Side-chain swaps in a minibinder against an HxlR family regulator

The target was an HxlR family transcriptional regulator from Alphaproteobacteria.

Target sequence: MVLDRIGDKWAVLILILLQTEPRRFNQLRRGIEGISQKMLAQTLRSLERDGLVSRRAFATVPVTVEYAITPLGRTLAETVDALRIWAETHISAVVEAQRDYDRRQEGEAAQAA

Starting binder sequence: PDEEREFARDLLEKARSGEFKDYDQIEDFAYNFVLGNPGEEYSDEMEKLIERYLAEAREYLDR

The two are predicted to dock like this:
Amino acid sequence: MVLDRIGDKWAVLILILLQTEPRRFNQLRRGIEGISQKMLAQTLRSLERDGLVSRRAFATVPVTVEYAITPLGRTLAETVDALRIWAETHISAVVEAQRDYDRRQEGEAAQAA
Amino acid sequence: PDEEREFARDLLEKARSGEFKDYDQIEDFAYNFVLGNPGEEYSDEMEKLIERYLAEAREYLDR
């Protein structure tokens, strides 16, 4: 169940945006390119149900509702961000390993021929 | 259904009275209705309903 949130790019992006500050619904929608209102609403409900995001209402006119990351949600967001940093840091090494593998396969094919 | 009618009435009354300052406030109000009601599902029918009332409420800002 928690692993499903790691695989949900909308959930991940929402948590990352909320790490910096609480946001209103439309601030989240505008902060996530390509997300629909339906998908944002469904994802926020799931995150709230999971205890990763909370809703806060303020007595303004009209009432203001903000979504905020919870302490539990912050732990998950930090973990996901570490995975993203790993990918960015190591992509060159991965590409070189792929290149080395491909060169070995080409050399083996040439020798067999 | 009764909650949806009350929502629509409330939204349009607030729009008519000038309570909303921009489109963001109108949209936030509508989506917060859905998210604030655990029994409400964000279905395709709910989306169409919200968009209809948002269009009407937005007209008051354009005046």

All structures and binding effects here were computed, not measured, and may be mistaken.

The first variant was E27K+D28S. Binder Glu27 and Asp28, in helix 2, formed salt bridges with target Arg29 and Arg24, respectively, and both hydrogen-bonded to target Asn26. The variant was expected to be a weaker binder and was dropped. It could not be placed reliably, perhaps because it traded two acids for a lysine and a serine beside arginines.

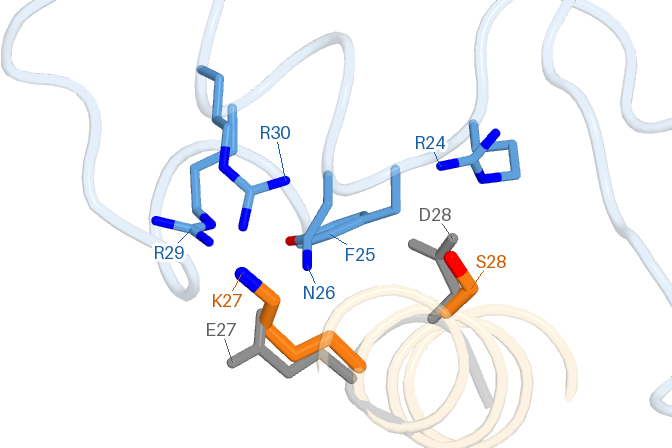
E27K+D28S laid onto the parent's pose near target Arg24, Asn26 and Arg29, with old side chains gray, new ones orange and target residues blue. Throughout, dashed lines are the polar contacts of just the one model drawn; the text counts only contacts that most of the models share.

In Y42F+E47F, the binder's loop residue Tyr42 had rested against target Gln37, Lys38 and Ala41, while Glu47 in helix 3 only grazed Lys38. The pair was predicted to stabilize the complex and became the parent sequence. Phe42 lay against target Ala41, Gln42 and Arg45, and Phe47 against Lys38 and Ala41. The rings probably covered nonpolar parts of this target helix better.

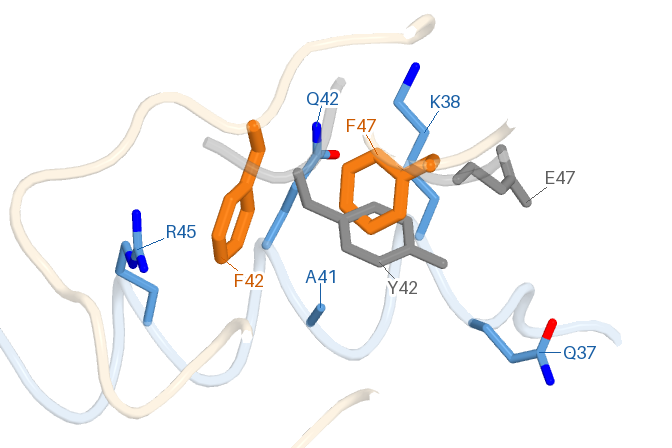
Y42F+E47F beside target Lys38, Ala41, Gln42 and Arg45.

E19R+D28N+P38Q altered binder Glu19, which touched target Val61 and Pro62; Asp28, paired with target Arg24; and Pro38, whose backbone hydrogen-bonded to target Arg45. A much weaker binder was expected, and the parent sequence stayed. No dependable binding mode emerged to show which swap mattered.

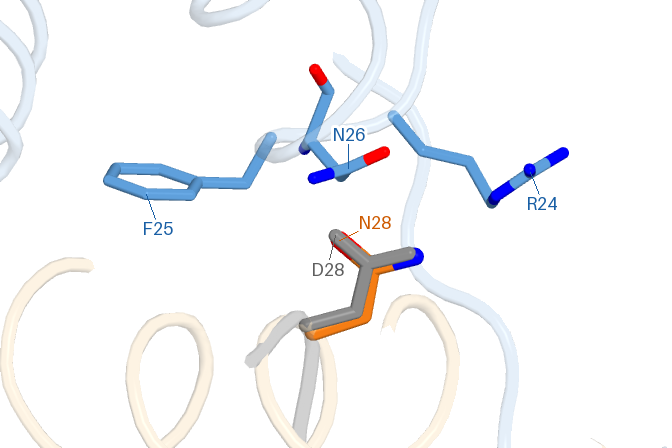
D28N laid onto the parent's pose near target Arg24, Phe25 and Asn26.

Next came K14H+N32D+E41D. Binder Lys14 and Glu41 had no lasting target contacts, while Asn32 met target Val65 and hydrogen-bonded to Tyr67 and, through backbone, Arg55. These swaps were predicted to stabilize the complex and were carried forward. Asp32 kept those interactions, His14 reached target Pro62, and Asp41 brushed Arg45. Added coverage of the proline or an acid near Arg55 may have helped.

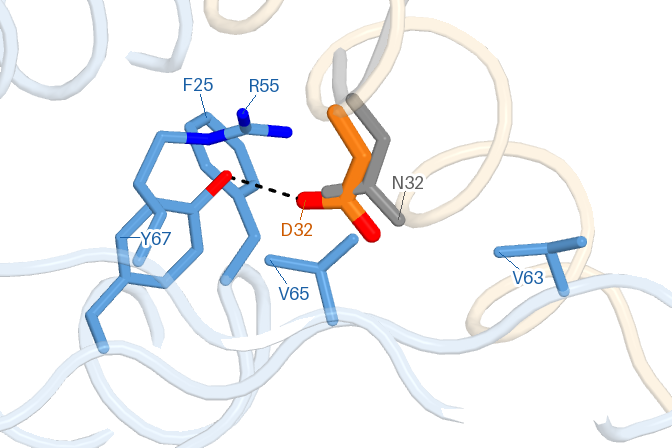
N32D among target Arg55, Val65 and Tyr67.

Y31S+D32E changed adjacent helix 2 residues: binder Tyr31, lying against target Phe25 and Gln37, and Asp32, bonded to target Tyr67. The swaps were predicted to destabilize the complex severely and were discarded. The variant's placement was uncertain; losing the ring or lengthening the acid could each have spoiled the fit.

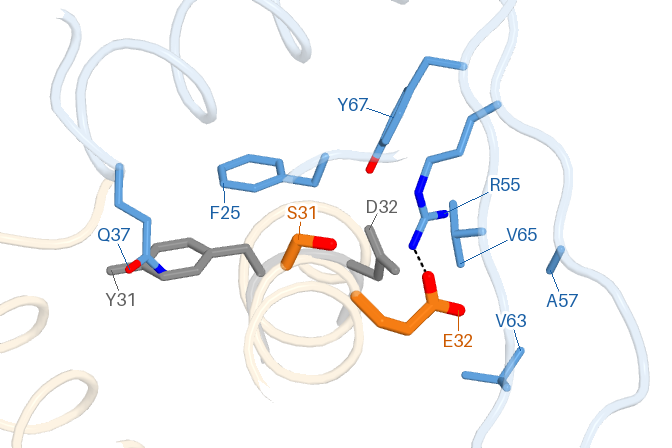
Y31S+D32E near target Phe25, Gln37, Arg55 and Tyr67.

D32S+D44E revisited binder Asp32 along with Asp44, the helix 3 partner of target Lys38. This variant was expected to be a weaker binder and was not kept. Glu44 preserved the salt bridge, but Ser32 touched only target Val65. The lost hydrogen bonds to target Arg55 and Tyr67 were the likelier cause.

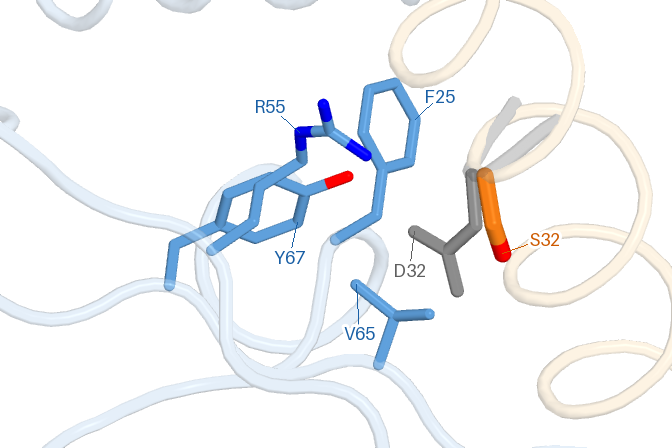
D32S beside target Arg55, Val65 and Tyr67.

Before D24Y+F47V, binder Asp24 engaged target Asn26 and formed a salt bridge with Arg30, and binder Phe47 leaned on target Lys38. Marked destabilization of the complex was predicted, leaving the parent sequence in place. The model found no convincing arrangement, plausibly because a charge pair and nonpolar coverage were removed together.

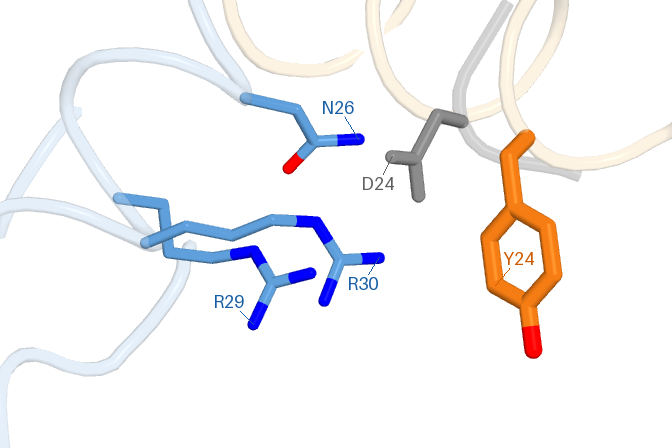
D24Y laid onto the parent's pose near target Asn26, Arg29 and Arg30.

Y31F+P38Q removed the hydroxyl from binder Tyr31, next to target Phe25 and Gln37, and replaced Pro38, which skimmed target Arg45. The result was expected to be a far weaker binder and was set aside. It had no trustworthy pose. Both variants so far containing P38Q had fared badly, hinting that the proline shaped the binder's loop.

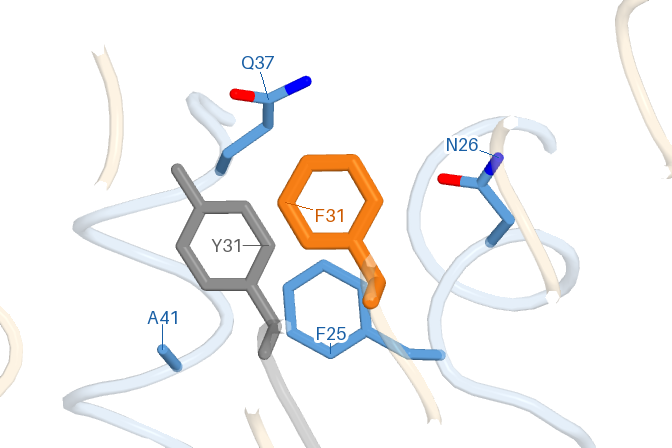
Y31F near target Phe25, Gln37 and Ala41.

In H14I+V34E, the old binder residues were His14, against target Pro62, and Val34, whose backbone hydrogen-bonded to target Arg45. The pair was predicted to destabilize the complex greatly and was dropped. Its position on the target was unresolved, and the contacts offered no clear explanation.

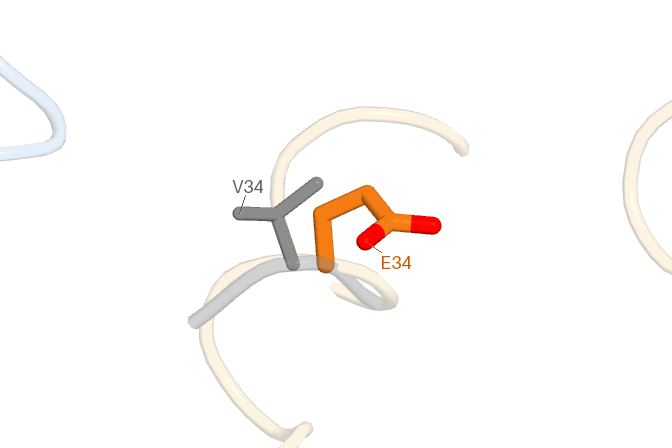
V34E, with no target residue close enough to be drawn.

F29W+F42Q exchanged binder Phe29, which touched target Pro62, and Phe42, which covered target Ala41, Gln42 and Arg45. Again a much weaker binder was expected, and the parent sequence stood. Without a reliable pose, crowding by tryptophan could not be separated from loss of the loop's ring.

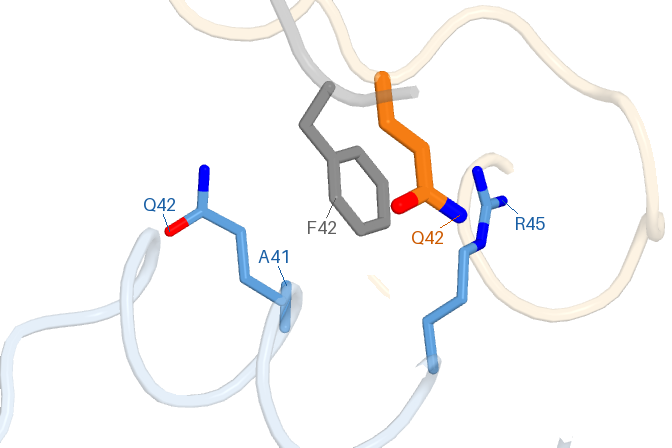
F42Q laid onto the parent's pose near target Ala41, Gln42 and Arg45.

I26M+D28N+E51Q involved binder Ile26, with no steady target contact; Asp28, bound to target Arg24 and the Asn26 backbone; and Glu51, just reaching target Gln37. The variant was expected to be a stronger binder and became the parent sequence. Asn28 lost the salt bridge but kept the hydrogen bond and nestled against both residues. Met26 stayed off the target, while Gln51 and binder Tyr31 gained hydrogen bonds to target Gln37, a possible source of the improvement.

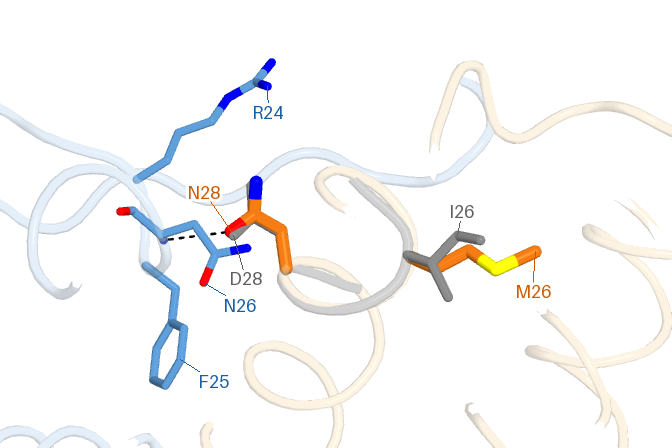
D28N+I26M with target Arg24, Phe25 and Asn26.

P38F+F42E replaced two binder loop residues, Pro38 at the fringe of target Arg45 and Phe42 over target Ala41, Gln42 and Arg45. A large destabilization of the complex was predicted, so neither was retained. The binding mode was unclear, though losing the proline may again have disturbed the loop.

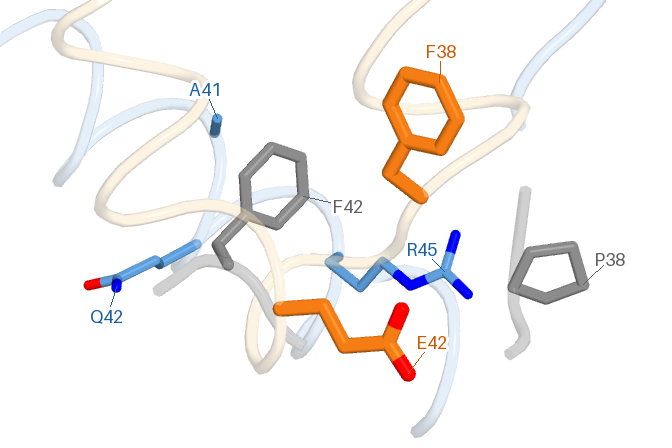
F42E+P38F near target Ala41, Gln42 and Arg45.

E13G+Y31F paired a swap at binder Glu13, which had no steady target contact, with one at Tyr31, which touched target Phe25 and hydrogen-bonded to Gln37. Together they were predicted to stabilize the complex and were adopted. Gly13 made no contact, and Phe31 lost the hydrogen bond but lay against target Phe25, Gln37 and Ala41. A nonpolar ring apparently suited this patch, which cast more suspicion on P38Q in the earlier Y31F+P38Q.

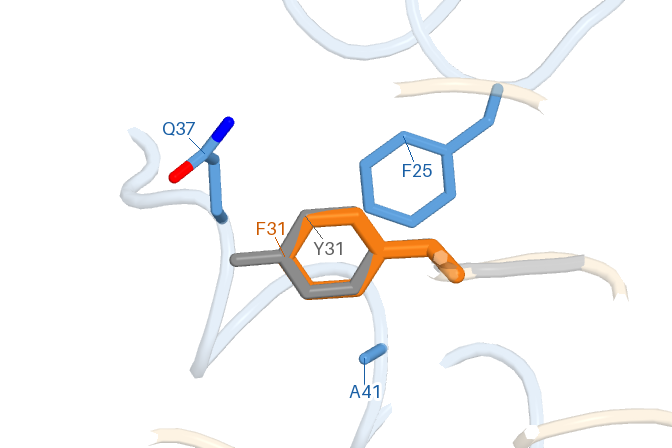
Y31F against target Phe25, Gln37 and Ala41.

F29Y+F33Y added hydroxyls to binder Phe29, beside target Pro62 and Val63, and Phe33, which had no regular target partner. Predicted binding was essentially unchanged, and the parent sequence was kept. Tyr29 held the same contacts and Tyr33 made none, so the hydroxyls seemed to add little.

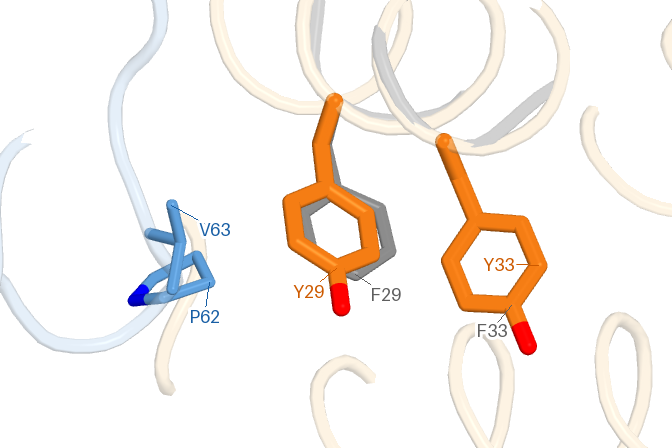
F29Y+F33Y with target Pro62 and Val63.

In D10A+N28D+E40G, binder Asp10 had been off the interface, Asn28 bonded to the target's Asn26 backbone, and Glu40 bonded through its own backbone to target Arg45. The complex was predicted to be about equally stable, and the swaps were not adopted. Ala10 made no contact, Asp28 regained the salt bridge to target Arg24, and Gly40 kept the backbone bond. Charge at binder position 28 therefore appeared optional.

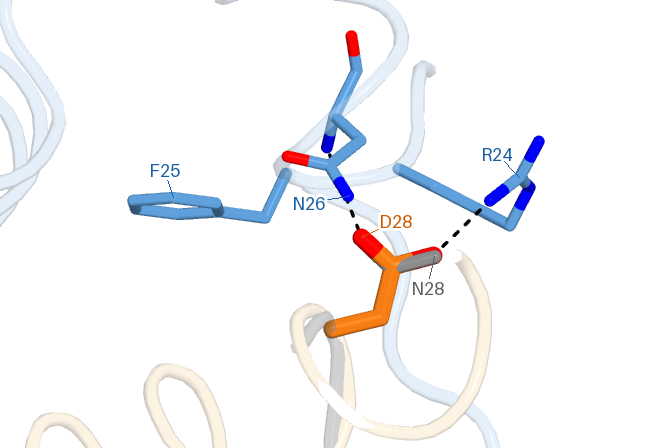
N28D beside target Arg24, Phe25 and Asn26.

F31S+F47H replaced binder Phe31, against target Phe25, Gln37 and Ala41, and Phe47, against target Gln37 and Lys38. The variant was expected to be a much weaker binder and was discarded. Both new residues hydrogen-bonded to Gln37, but Ser31 lost Ala41 and His47 lost Lys38. Polar bonds apparently could not make up for the missing nonpolar coverage.

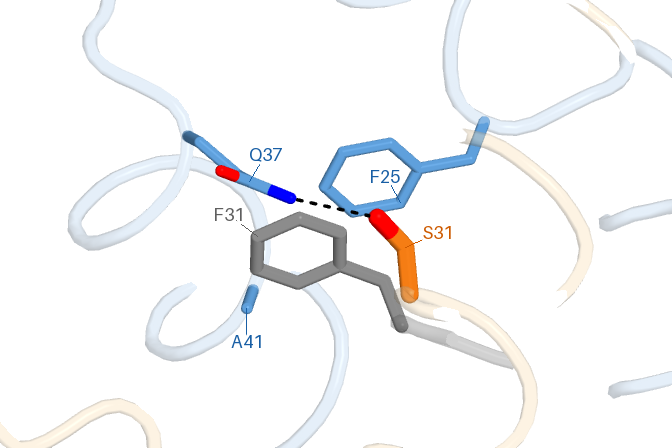
F31S near target Phe25, Gln37 and Ala41.

F31I+L35Y changed binder Phe31 again, together with Leu35, which sat among target Phe25, Ala41, Leu44 and Tyr67. These swaps were predicted to destabilize the complex sharply and were dropped. Ile31 touched only target Phe25. Tyr35 lost Phe25 while reaching target Arg55 and hydrogen-bonding to Glu48, and binder Asp32 lost its hold on target Tyr67. Despite the new bonds, the hydrophobic center probably fitted less well.

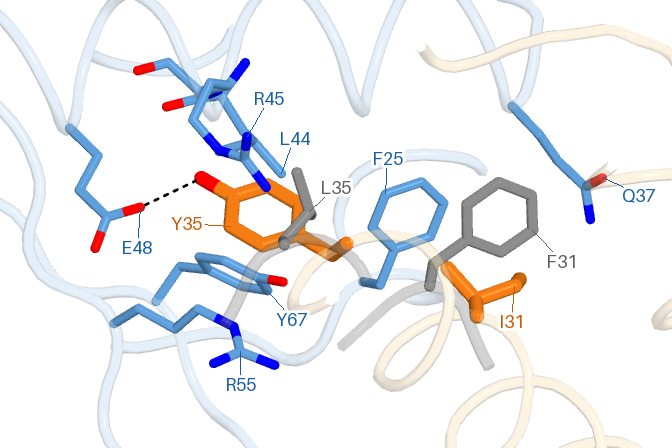
L35Y+F31I among target Phe25, Leu44, Glu48, Arg55 and Tyr67.

E40D+F42E+F47M altered binder Glu40, backbone-bonded to target Arg45; Phe42, on target Ala41 and Gln42; and Phe47, on target Gln37 and Lys38. Little change in binding was expected, and the parent sequence remained. Asp40 kept its bond, Met47 still touched Lys38, and Glu42 formed a salt bridge with Arg45, perhaps offsetting the lost ring. This tolerance of Glu42 pointed toward P38F as the problem in P38F+F42E.

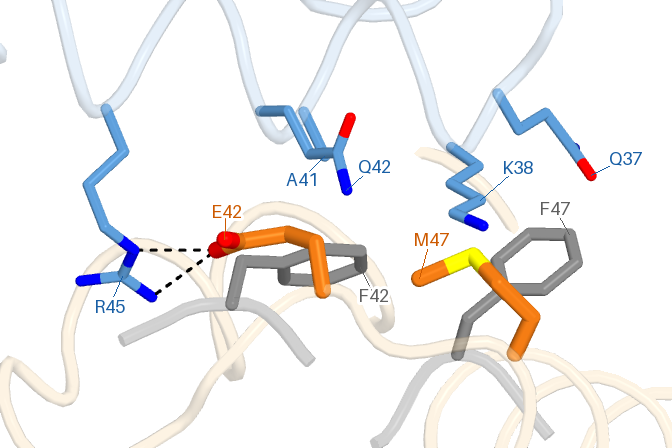
F42E+F47M beside target Lys38, Ala41, Gln42 and Arg45.

In E27D+L35R+E40W, binder Glu27 had bonded to target Asn26, Gln37 and Arg29, Leu35 had filled the patch around target Phe25, and Glu40 had held target Arg45 by its backbone. A far weaker binder was expected, and the variant was not kept. Trp40 preserved the backbone bond, but the shorter Asp27 reached only Asn26. Arg35 paired with target Glu48, yet left Phe25 and Ala41 and approached the like-charged Arg55. Both losses likely contributed.

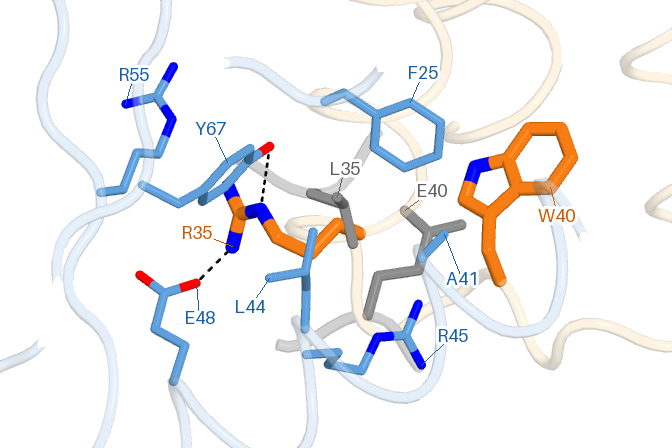
L35R+E40W near target Phe25, Arg45, Glu48 and Arg55.

The best design carried E13G+K14H+I26M+D28N+Y31F+N32D+E41D+Y42F+E47F+E51Q. It had a confidently modelled interface and was expected to be a much stronger binder than the starting sequence.

Final binder sequence: PDEEREFARDLLGHARSGEFKDYDQMENFAFDFVLGNPGEDFSDEMFKLIQRYLAEAREYLDR

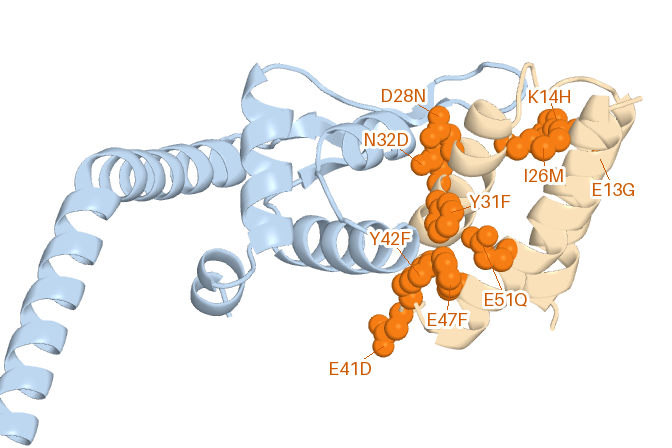
The whole final complex, with the target pale blue, the binder pale orange and side chains that differ from the start as orange spheres.

The predictions favored a nonpolar center on binder helix 2, with a ring at position 31 and leucine at 35 covering target Phe25, Ala41, Leu44 and Tyr67. Around it, they favored binder Asp24 and Glu27 facing target Arg30 and Arg29, Asp32 bonding to target Tyr67, and an acid at 44 facing target Lys38. Binder position 28 accepted asparagine or aspartate against the target's Asn26 backbone.

At the edges, the favored binder residues were phenylalanine or methionine at 47 against target Lys38, phenylalanine or glutamate at 42 near target Ala41, and Gln51 bonding to target Gln37. Binder His14, Glu19, Phe20 and phenylalanine or tyrosine at 29 surrounded target Pro62, while backbone at binder positions 34, 35 and 40 held target Arg45.

The predictions disfavored replacing binder Pro38, putting serine or isoleucine at 31, putting tyrosine or arginine at 35, and removing or shortening the acids at 24 and 27. Because every variant combined swaps, these preferences for individual positions remained inferences.